User: The target is ribosomal RNA small subunit methyltransferase B from Enterobacterales.

Target sequence: MKNNYNLRSIAAQTIGQVLDQGQSLSTLLPALNNKISDKDRALLQELCFGTLRVLPQLEWCIQQLMAKPMVGKQRTLHYLLMVGMYQLLYTRIPAHAAWRKRSMARWR

Starting nanobody, numbered sequentially along the chain: QVQLVESGGGLVRTGGSLRLSCAASGSLSSGNIVKWYRQAPGLQREWIATILGAESIYYASSVEGRFTGSRENEETVYLYLNNLEPEDTAVYYCEVQDADRLKDYWGQGTQVTVSS

Predicted structure:
Amino acid sequence: MKNNYNLRSIAAQTIGQVLDQGQSLSTLLPALNNKISDKDRALLQELCFGTLRVLPQLEWCIQQLMAKPMVGKQRTLHYLLMVGMYQLLYTRIPAHAAWRKRSMARWR
Amino acid sequence: QVQLVESGGGLVRTGGSLRLSCAASGSLSSGNIVKWYRQAPGLQREWIATILGAESIYYASSVEGRFTGSRENEETVYLYLNNLEPEDTAVYYCEVQDADRLKDYWGQGTQVTVSS
Repeated sequence: MKNNYNLRSIAAQTIGQVLDQGQSLSTLLPALNNKISDKDRALLQELCFGTLRVLPQLEWCIQQLMAKPMVGKQRTLHYLLMVGMYQLLYTRIPAHAAWRKRSMARWR
Repeated sequence: QVQLVESGGGLVRTGGSLRLSCAASGSLSSGNIVKWYRQAPGLQREWIATILGAESIYYASSVEGRFTGSRENEETVYLYLNNLEPEDTAVYYCEVQDADRLKDYWGQGTQVTVSS
């Protein structure tokens, strides 16, 4: 398996496991430690905790923006949208992942 | 430390209803997640509901439409069990996931028995 990963996708999958499948962050986040760099662990925790803290507000926002459900959409895509909205609305970090070296260090 | 106490279980006939409650004996972080599970004899524990806030509640397909969760406050939630069937007989547990502390708390369980 490649070591190429997307933190927003991992956060979305993790949140789905918490909400839909009876899992907890206290179990899931440590299990990811050997697949994610030390620098990215803090960001993953922030994405997961932050999104869950304001999840009702994010759900409300998504409902206002989506007049009808997307055909063929998976639950993970829904959570990915929530993670993206969390970053845009509740953090100082730009929405795109392309950062200069100095900007990436600020996320730690 | 936080302790959770489930209550409201009991014996009920098929088609009956019960209200379960889960109450914490200490302060929890705002935005904590409450989950309900059940475990029938000889089976694995089954997730049945996740209560995040007053309007964010997720259900397993086995109980959707019959069970309804609600949150009174950060330390107290309910699970309303309607149209009960004998297959719903189990010990029901609540779990609180305190995301700020990365700590999970479990109750001791409350027995629900549905008779024919």

All structures and binding outcomes here come from computed models of the complex, not from measurements.

What do L102->A and D104->W do together in the binder's CDR3?

Model: Predicted affinity is lower. Originally, L102 rests against target L25, S26 and F49, while D104 hydrogen-bonds to target S24 and S26. The mutant has no reliably predicted placement, and neither mutation can be singled out. The starting design remains the parent sequence.

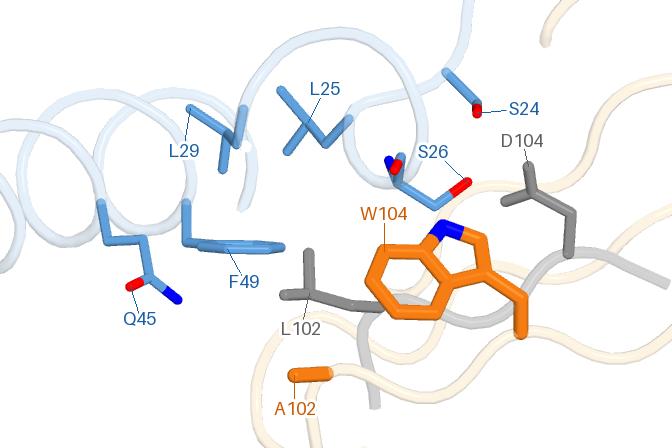
L102->A and D104->W near target S24, L25, S26 and F49, with old side chains gray, new ones orange and target residues blue. Here and below, any dashes link polar atoms that lie close in one sampled model; the discussion ignores those that don't recur across predictions.

User: What about D104->G alone?

Model: It scores below the parent sequence, and its binding position is uncertain. Glycine has no carboxylate to accept hydrogen bonds from target S24 and S26, which suggests those bonds help anchor CDR3.

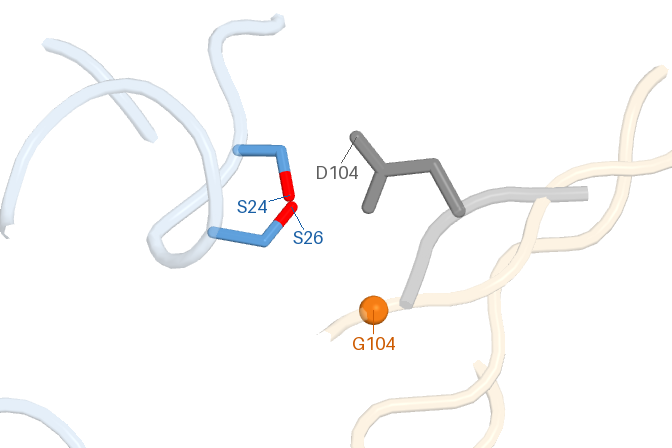
D104->G beside target S24 and S26.

User: How does D100->E in CDR3 fare?

Model: It comes out far ahead in the prediction and becomes the parent sequence. Glutamate keeps the salt bridge to target R53 and adds packing against target F49. Its extra methylene probably lets it reach the ring while still pairing the charges.

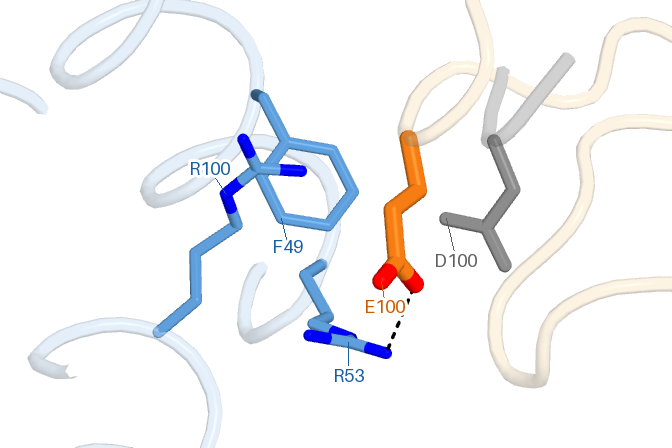
D100->E beside target F49 and R53.

User: And E100->D with L102->S?

Model: Predicted affinity is much lower, with no dependable model of the complex. This undoes the favorable glutamate and puts a small polar residue where leucine meets target L25 and S26. The reversal alone could explain a large loss, so serine's share is unknown.

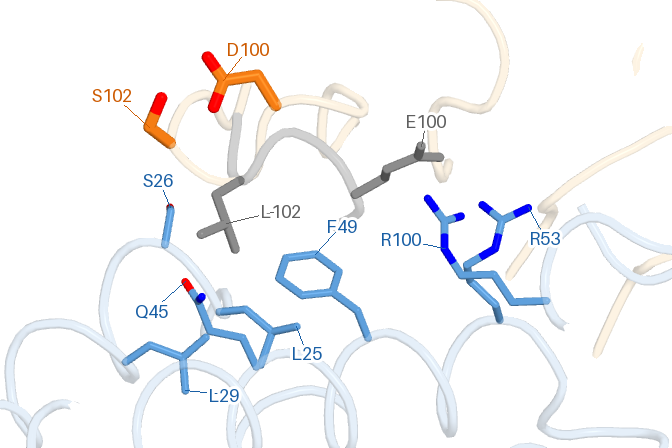
E100->D and L102->S near target L25, S26, F49 and R53.

User: What happens with G31->V in CDR1 and G53->S in CDR2?

Model: This design scores above the parent sequence, and both mutations are kept. Neither glycine has a consistent target contact. V31 now nestles against target L52 and R53, and S53 grazes target P56, though binder L52 loses contact with target L19. Valine's added nonpolar surface is a plausible source of the gain, but its effect is not isolated.

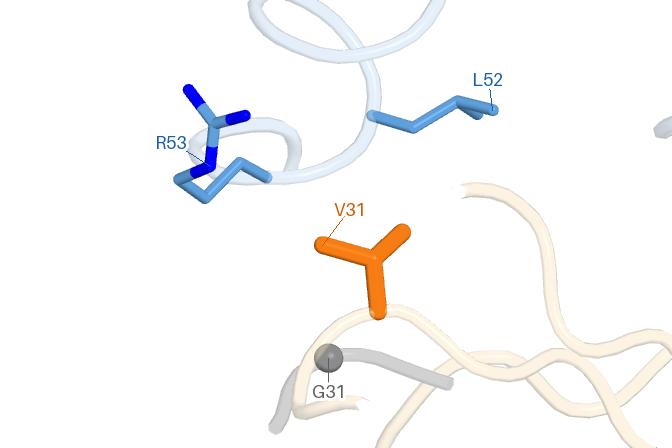
G31->V beside target L52 and R53.

User: What about T50->I in CDR2 with Q97->T in CDR3?

Model: The pair falls far behind in the prediction and cannot be placed with confidence. In the parent sequence, T50 hydrogen-bonds to the target backbone at L19, and Q97 does so at Q23 while lying against S24. Isoleucine lacks a hydroxyl and threonine is shorter than glutamine, so both bonds may be lost.

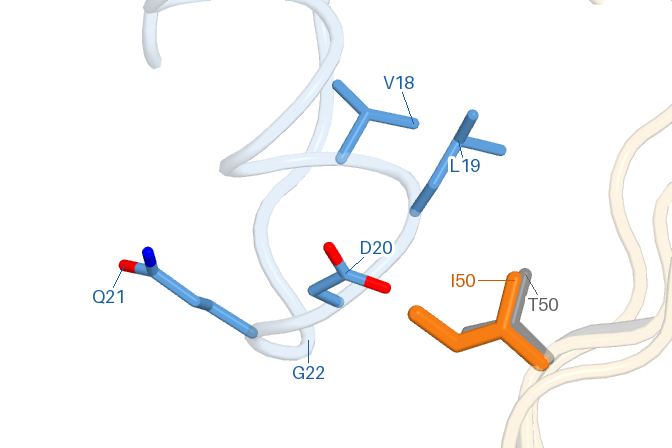
T50->I, overlaid on the parent's pose, near target V18, L19 and D20.

User: How about Y58->H in CDR2 with A99->V in CDR3?

Model: Predicted affinity is higher, making this the new parent sequence. H58 stays against target L19 and trades tyrosine's hydrogen bond to target E59 for one to D20. Where A99 only skims the surface, V99 packs against target F49 and L52, perhaps filling that hydrophobic patch better. Either mutation could be responsible.

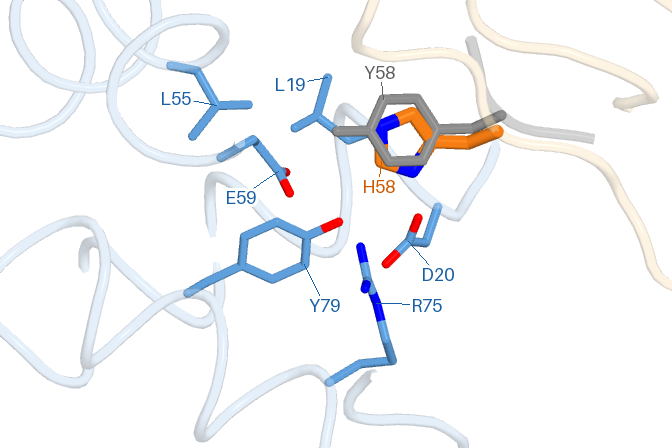
Y58->H among target L19, D20, L55 and E59.

User: What do V31->Y and K35->S do in CDR1?

Model: They score far below the parent sequence. Y31 contacts target F49 and R53 instead of L52 and R53. K35 hydrogen-bonds to the target backbone at V18, Q21 and Q23, which serine seems too short to reach. Binder Q97 gains a backbone bond to target L25, but T50 loses its bond to target L19, and V99 leaves target L52. Losing the lysine may matter most, though the pair cannot establish that.

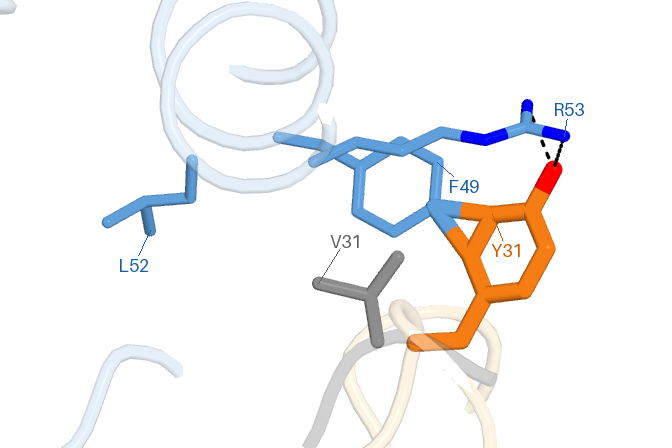
V31->Y beside target F49, L52 and R53.

User: And I33->K in CDR1?

Model: Predicted affinity is far lower, and no trustworthy binding position emerges. I33 sits lightly against target V18, L19 and L52, so lysine would probably bury a charge among hydrophobic side chains.

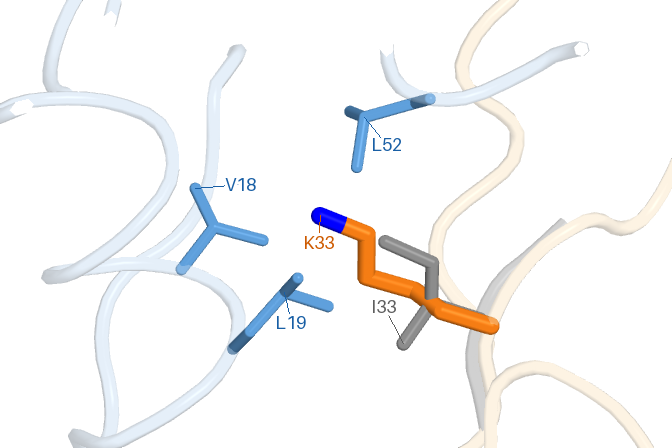
I33->K, overlaid on the parent's pose, near target V18, L19 and L52.

User: What does L102->R do?

Model: It comes out behind in the prediction. Arginine retains leucine's contact with target F49 but loses L25 and S26, and binder V31 slips off target L52. A compact hydrophobic side chain appears to fit here better than a long charged one.

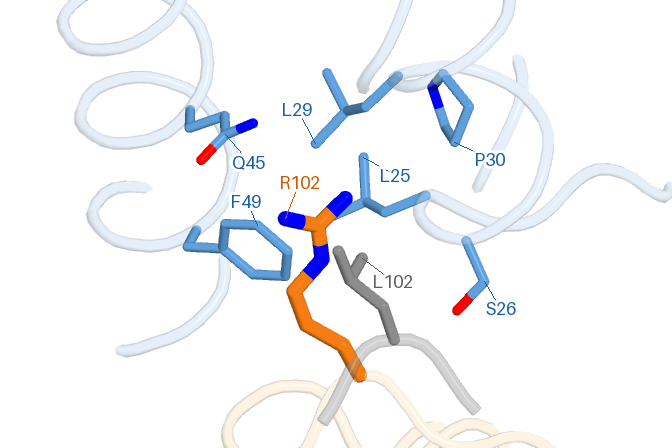
L102->R near target L25, S26 and F49.

User: How does I33->V compare?

Model: It scores about level with the parent sequence, which is retained. The shorter valine gives up isoleucine's faint contacts with target V18, L19 and L52, suggesting that they contribute little.

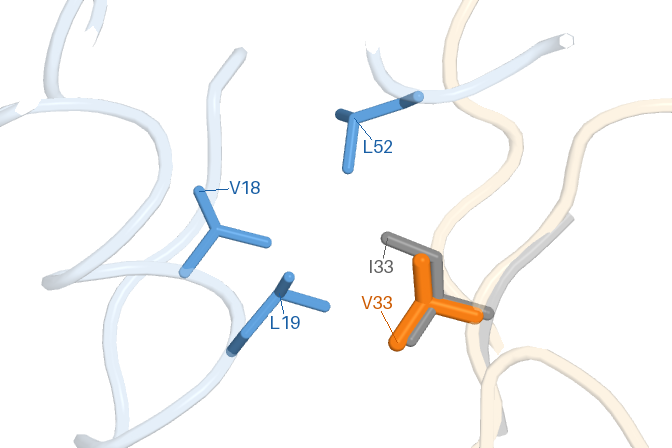
I33->V near target V18, L19 and L52.

User: What about S53->H in CDR2?

Model: Predicted affinity is essentially unchanged, so S53 stays. Both side chains lie against target P56, and the larger ring finds no additional partner.

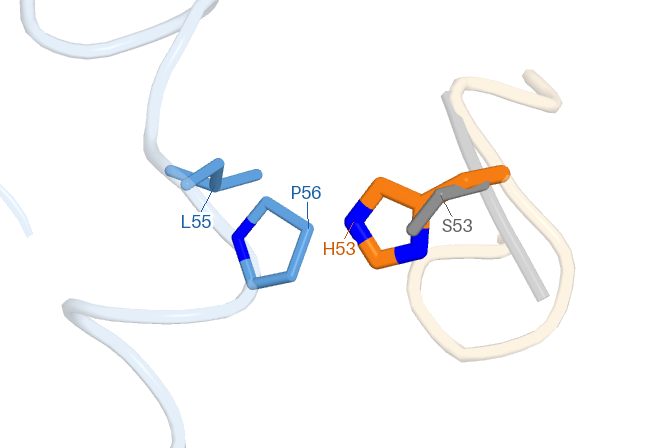
S53->H beside target L55 and P56.

User: What does T50->I do on its own?

Model: It scores far below the parent sequence, leaving the binding position unresolved. This mutation is therefore enough for a large loss without Q97->T. Threonine both touches target L19 and hydrogen-bonds to its backbone. Isoleucine cannot make that bond, and its extra bulk may crowd the site.

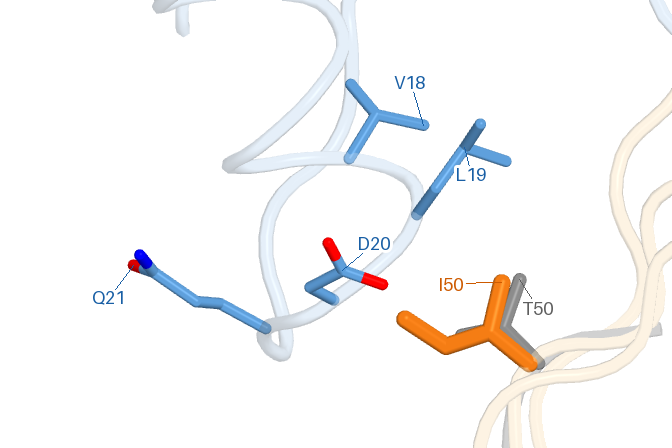
T50->I, overlaid on the parent's pose, near target V18, L19, D20 and Q21.

User: And I33->L with H58->Y?

Model: The design comes out roughly even in the prediction, and neither mutation is adopted. L33 still brushes target V18 and L19. Y58 keeps the contact with target L19, adds L55, and hydrogen-bonds to E59 in place of D20. The two rings look like comparable options, hinting that A99->V drives the earlier gain, although I33->L could mask a difference.

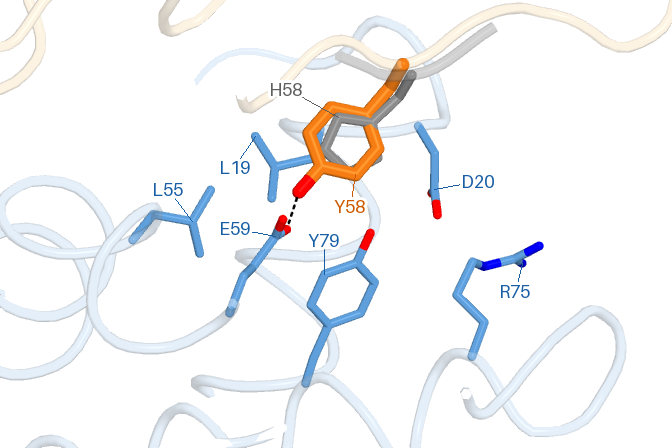
H58->Y among target L19, D20, L55 and E59.

User: What happens with E55->L and S56->R in CDR2?

Model: Predicted affinity is lower. Binder E55 grazes target P56, whereas leucine finds no regular partner. Binder S56 only skims target L55 and E59, while R56 presses against both, forms a salt bridge with E59 and hydrogen-bonds to target Y79. It also approaches the positively charged target R75. That repulsion, or the loss of the binder's glutamate, may outweigh the new contacts.

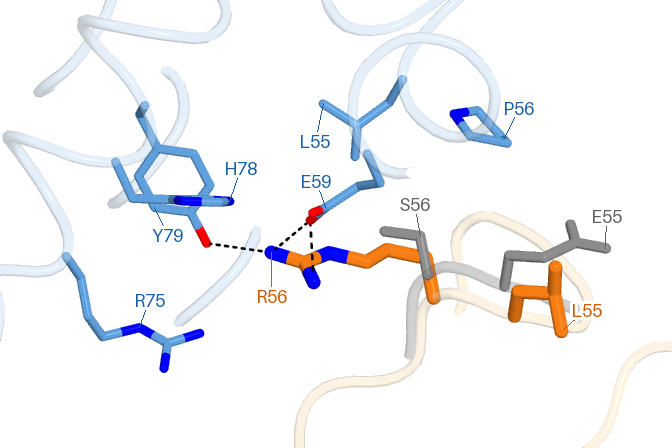
E55->L and S56->R near target L55, P56, E59, R75 and Y79.

User: How about V31->Y with I33->A?

Model: This design lands far behind in the prediction, without a credible placement on the target. Tyrosine may be too bulky where V31 meets target L52 and R53, and alanine may leave a gap beside target V18 and L19. Their effects cannot be separated.

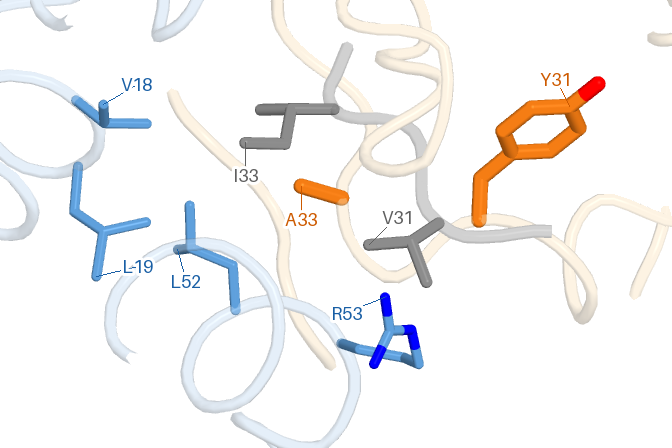
V31->Y and I33->A near target V18, L19, L52 and R53.

User: What about I33->Y with Q97->I?

Model: It scores far below the parent sequence. Y33 packs against target L52 and hydrogen-bonds to its backbone, but I97 merely brushes target V18, giving up glutamine's contacts with target Q23 and S24. Binder S56 gains a hydrogen bond to target E59, and V99 reaches target R53. Meanwhile, V31 leaves target L52, and L102 leaves target L25 and S26. Together, the mutations seem to shift CDR3 away from the target's loop.

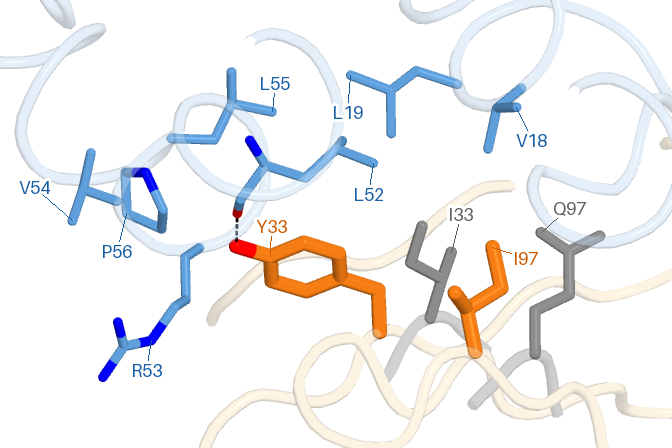
I33->Y and Q97->I near target V18, L19, L52 and R53.

User: Which design is best overall, and what does this target want from a binder?

Model: The best carries G31->V, G53->S, Y58->H, A99->V and D100->E. Its predicted affinity is far higher than the starting design's, and its interface is modelled with confidence.

Final sequence: QVQLVESGGGLVRTGGSLRLSCAASGSLSSVNIVKWYRQAPGLQREWIATILSAESIHYASSVEGRFTGSRENEETVYLYLNNLEPEDTAVYYCEVQDVERLKDYWGQGTQVTVSS

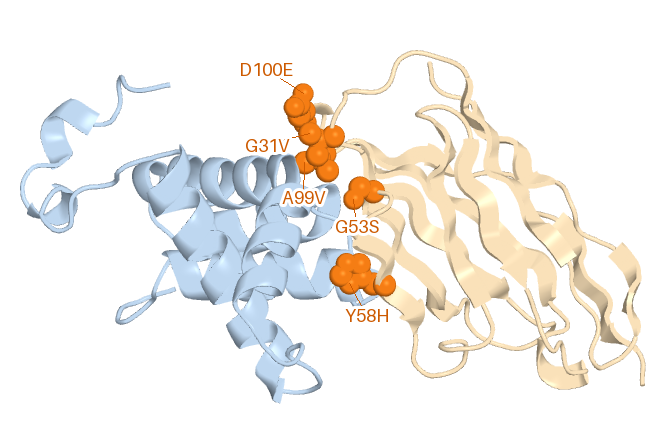
The whole final complex, with the target pale blue, the binder pale orange and the mutated side chains as orange spheres.

The predictions favor polar side chains that hydrogen-bond to the target's Q21 to S24 loop and its flanking helices. Binder K35, T50 and Q97 engage the backbone there, while D104 pairs with target S24 and S26. Single mutations support T50 and D104 directly, whereas the evidence for K35 and Q97 comes from paired changes. Framework W47 lies against the same stretch.

They also favor medium-sized hydrophobic residues at binder positions 31, 99 and 102, covering target L25, F49 and L52. Glutamate is strongly preferred to aspartate at binder position 100, although its contacts with target F49 and R53 are not among those established in the final model. There is some freedom elsewhere in the binder: isoleucine, valine or probably leucine at 33, serine or histidine at 53, and apparently histidine or tyrosine at 58.

The predictions argue against removing the hydrogen-bonding anchors or placing a positive charge at binder position 33 or 102. Less certainly, they disfavor tyrosine at binder position 31 and an arginine close to target R75.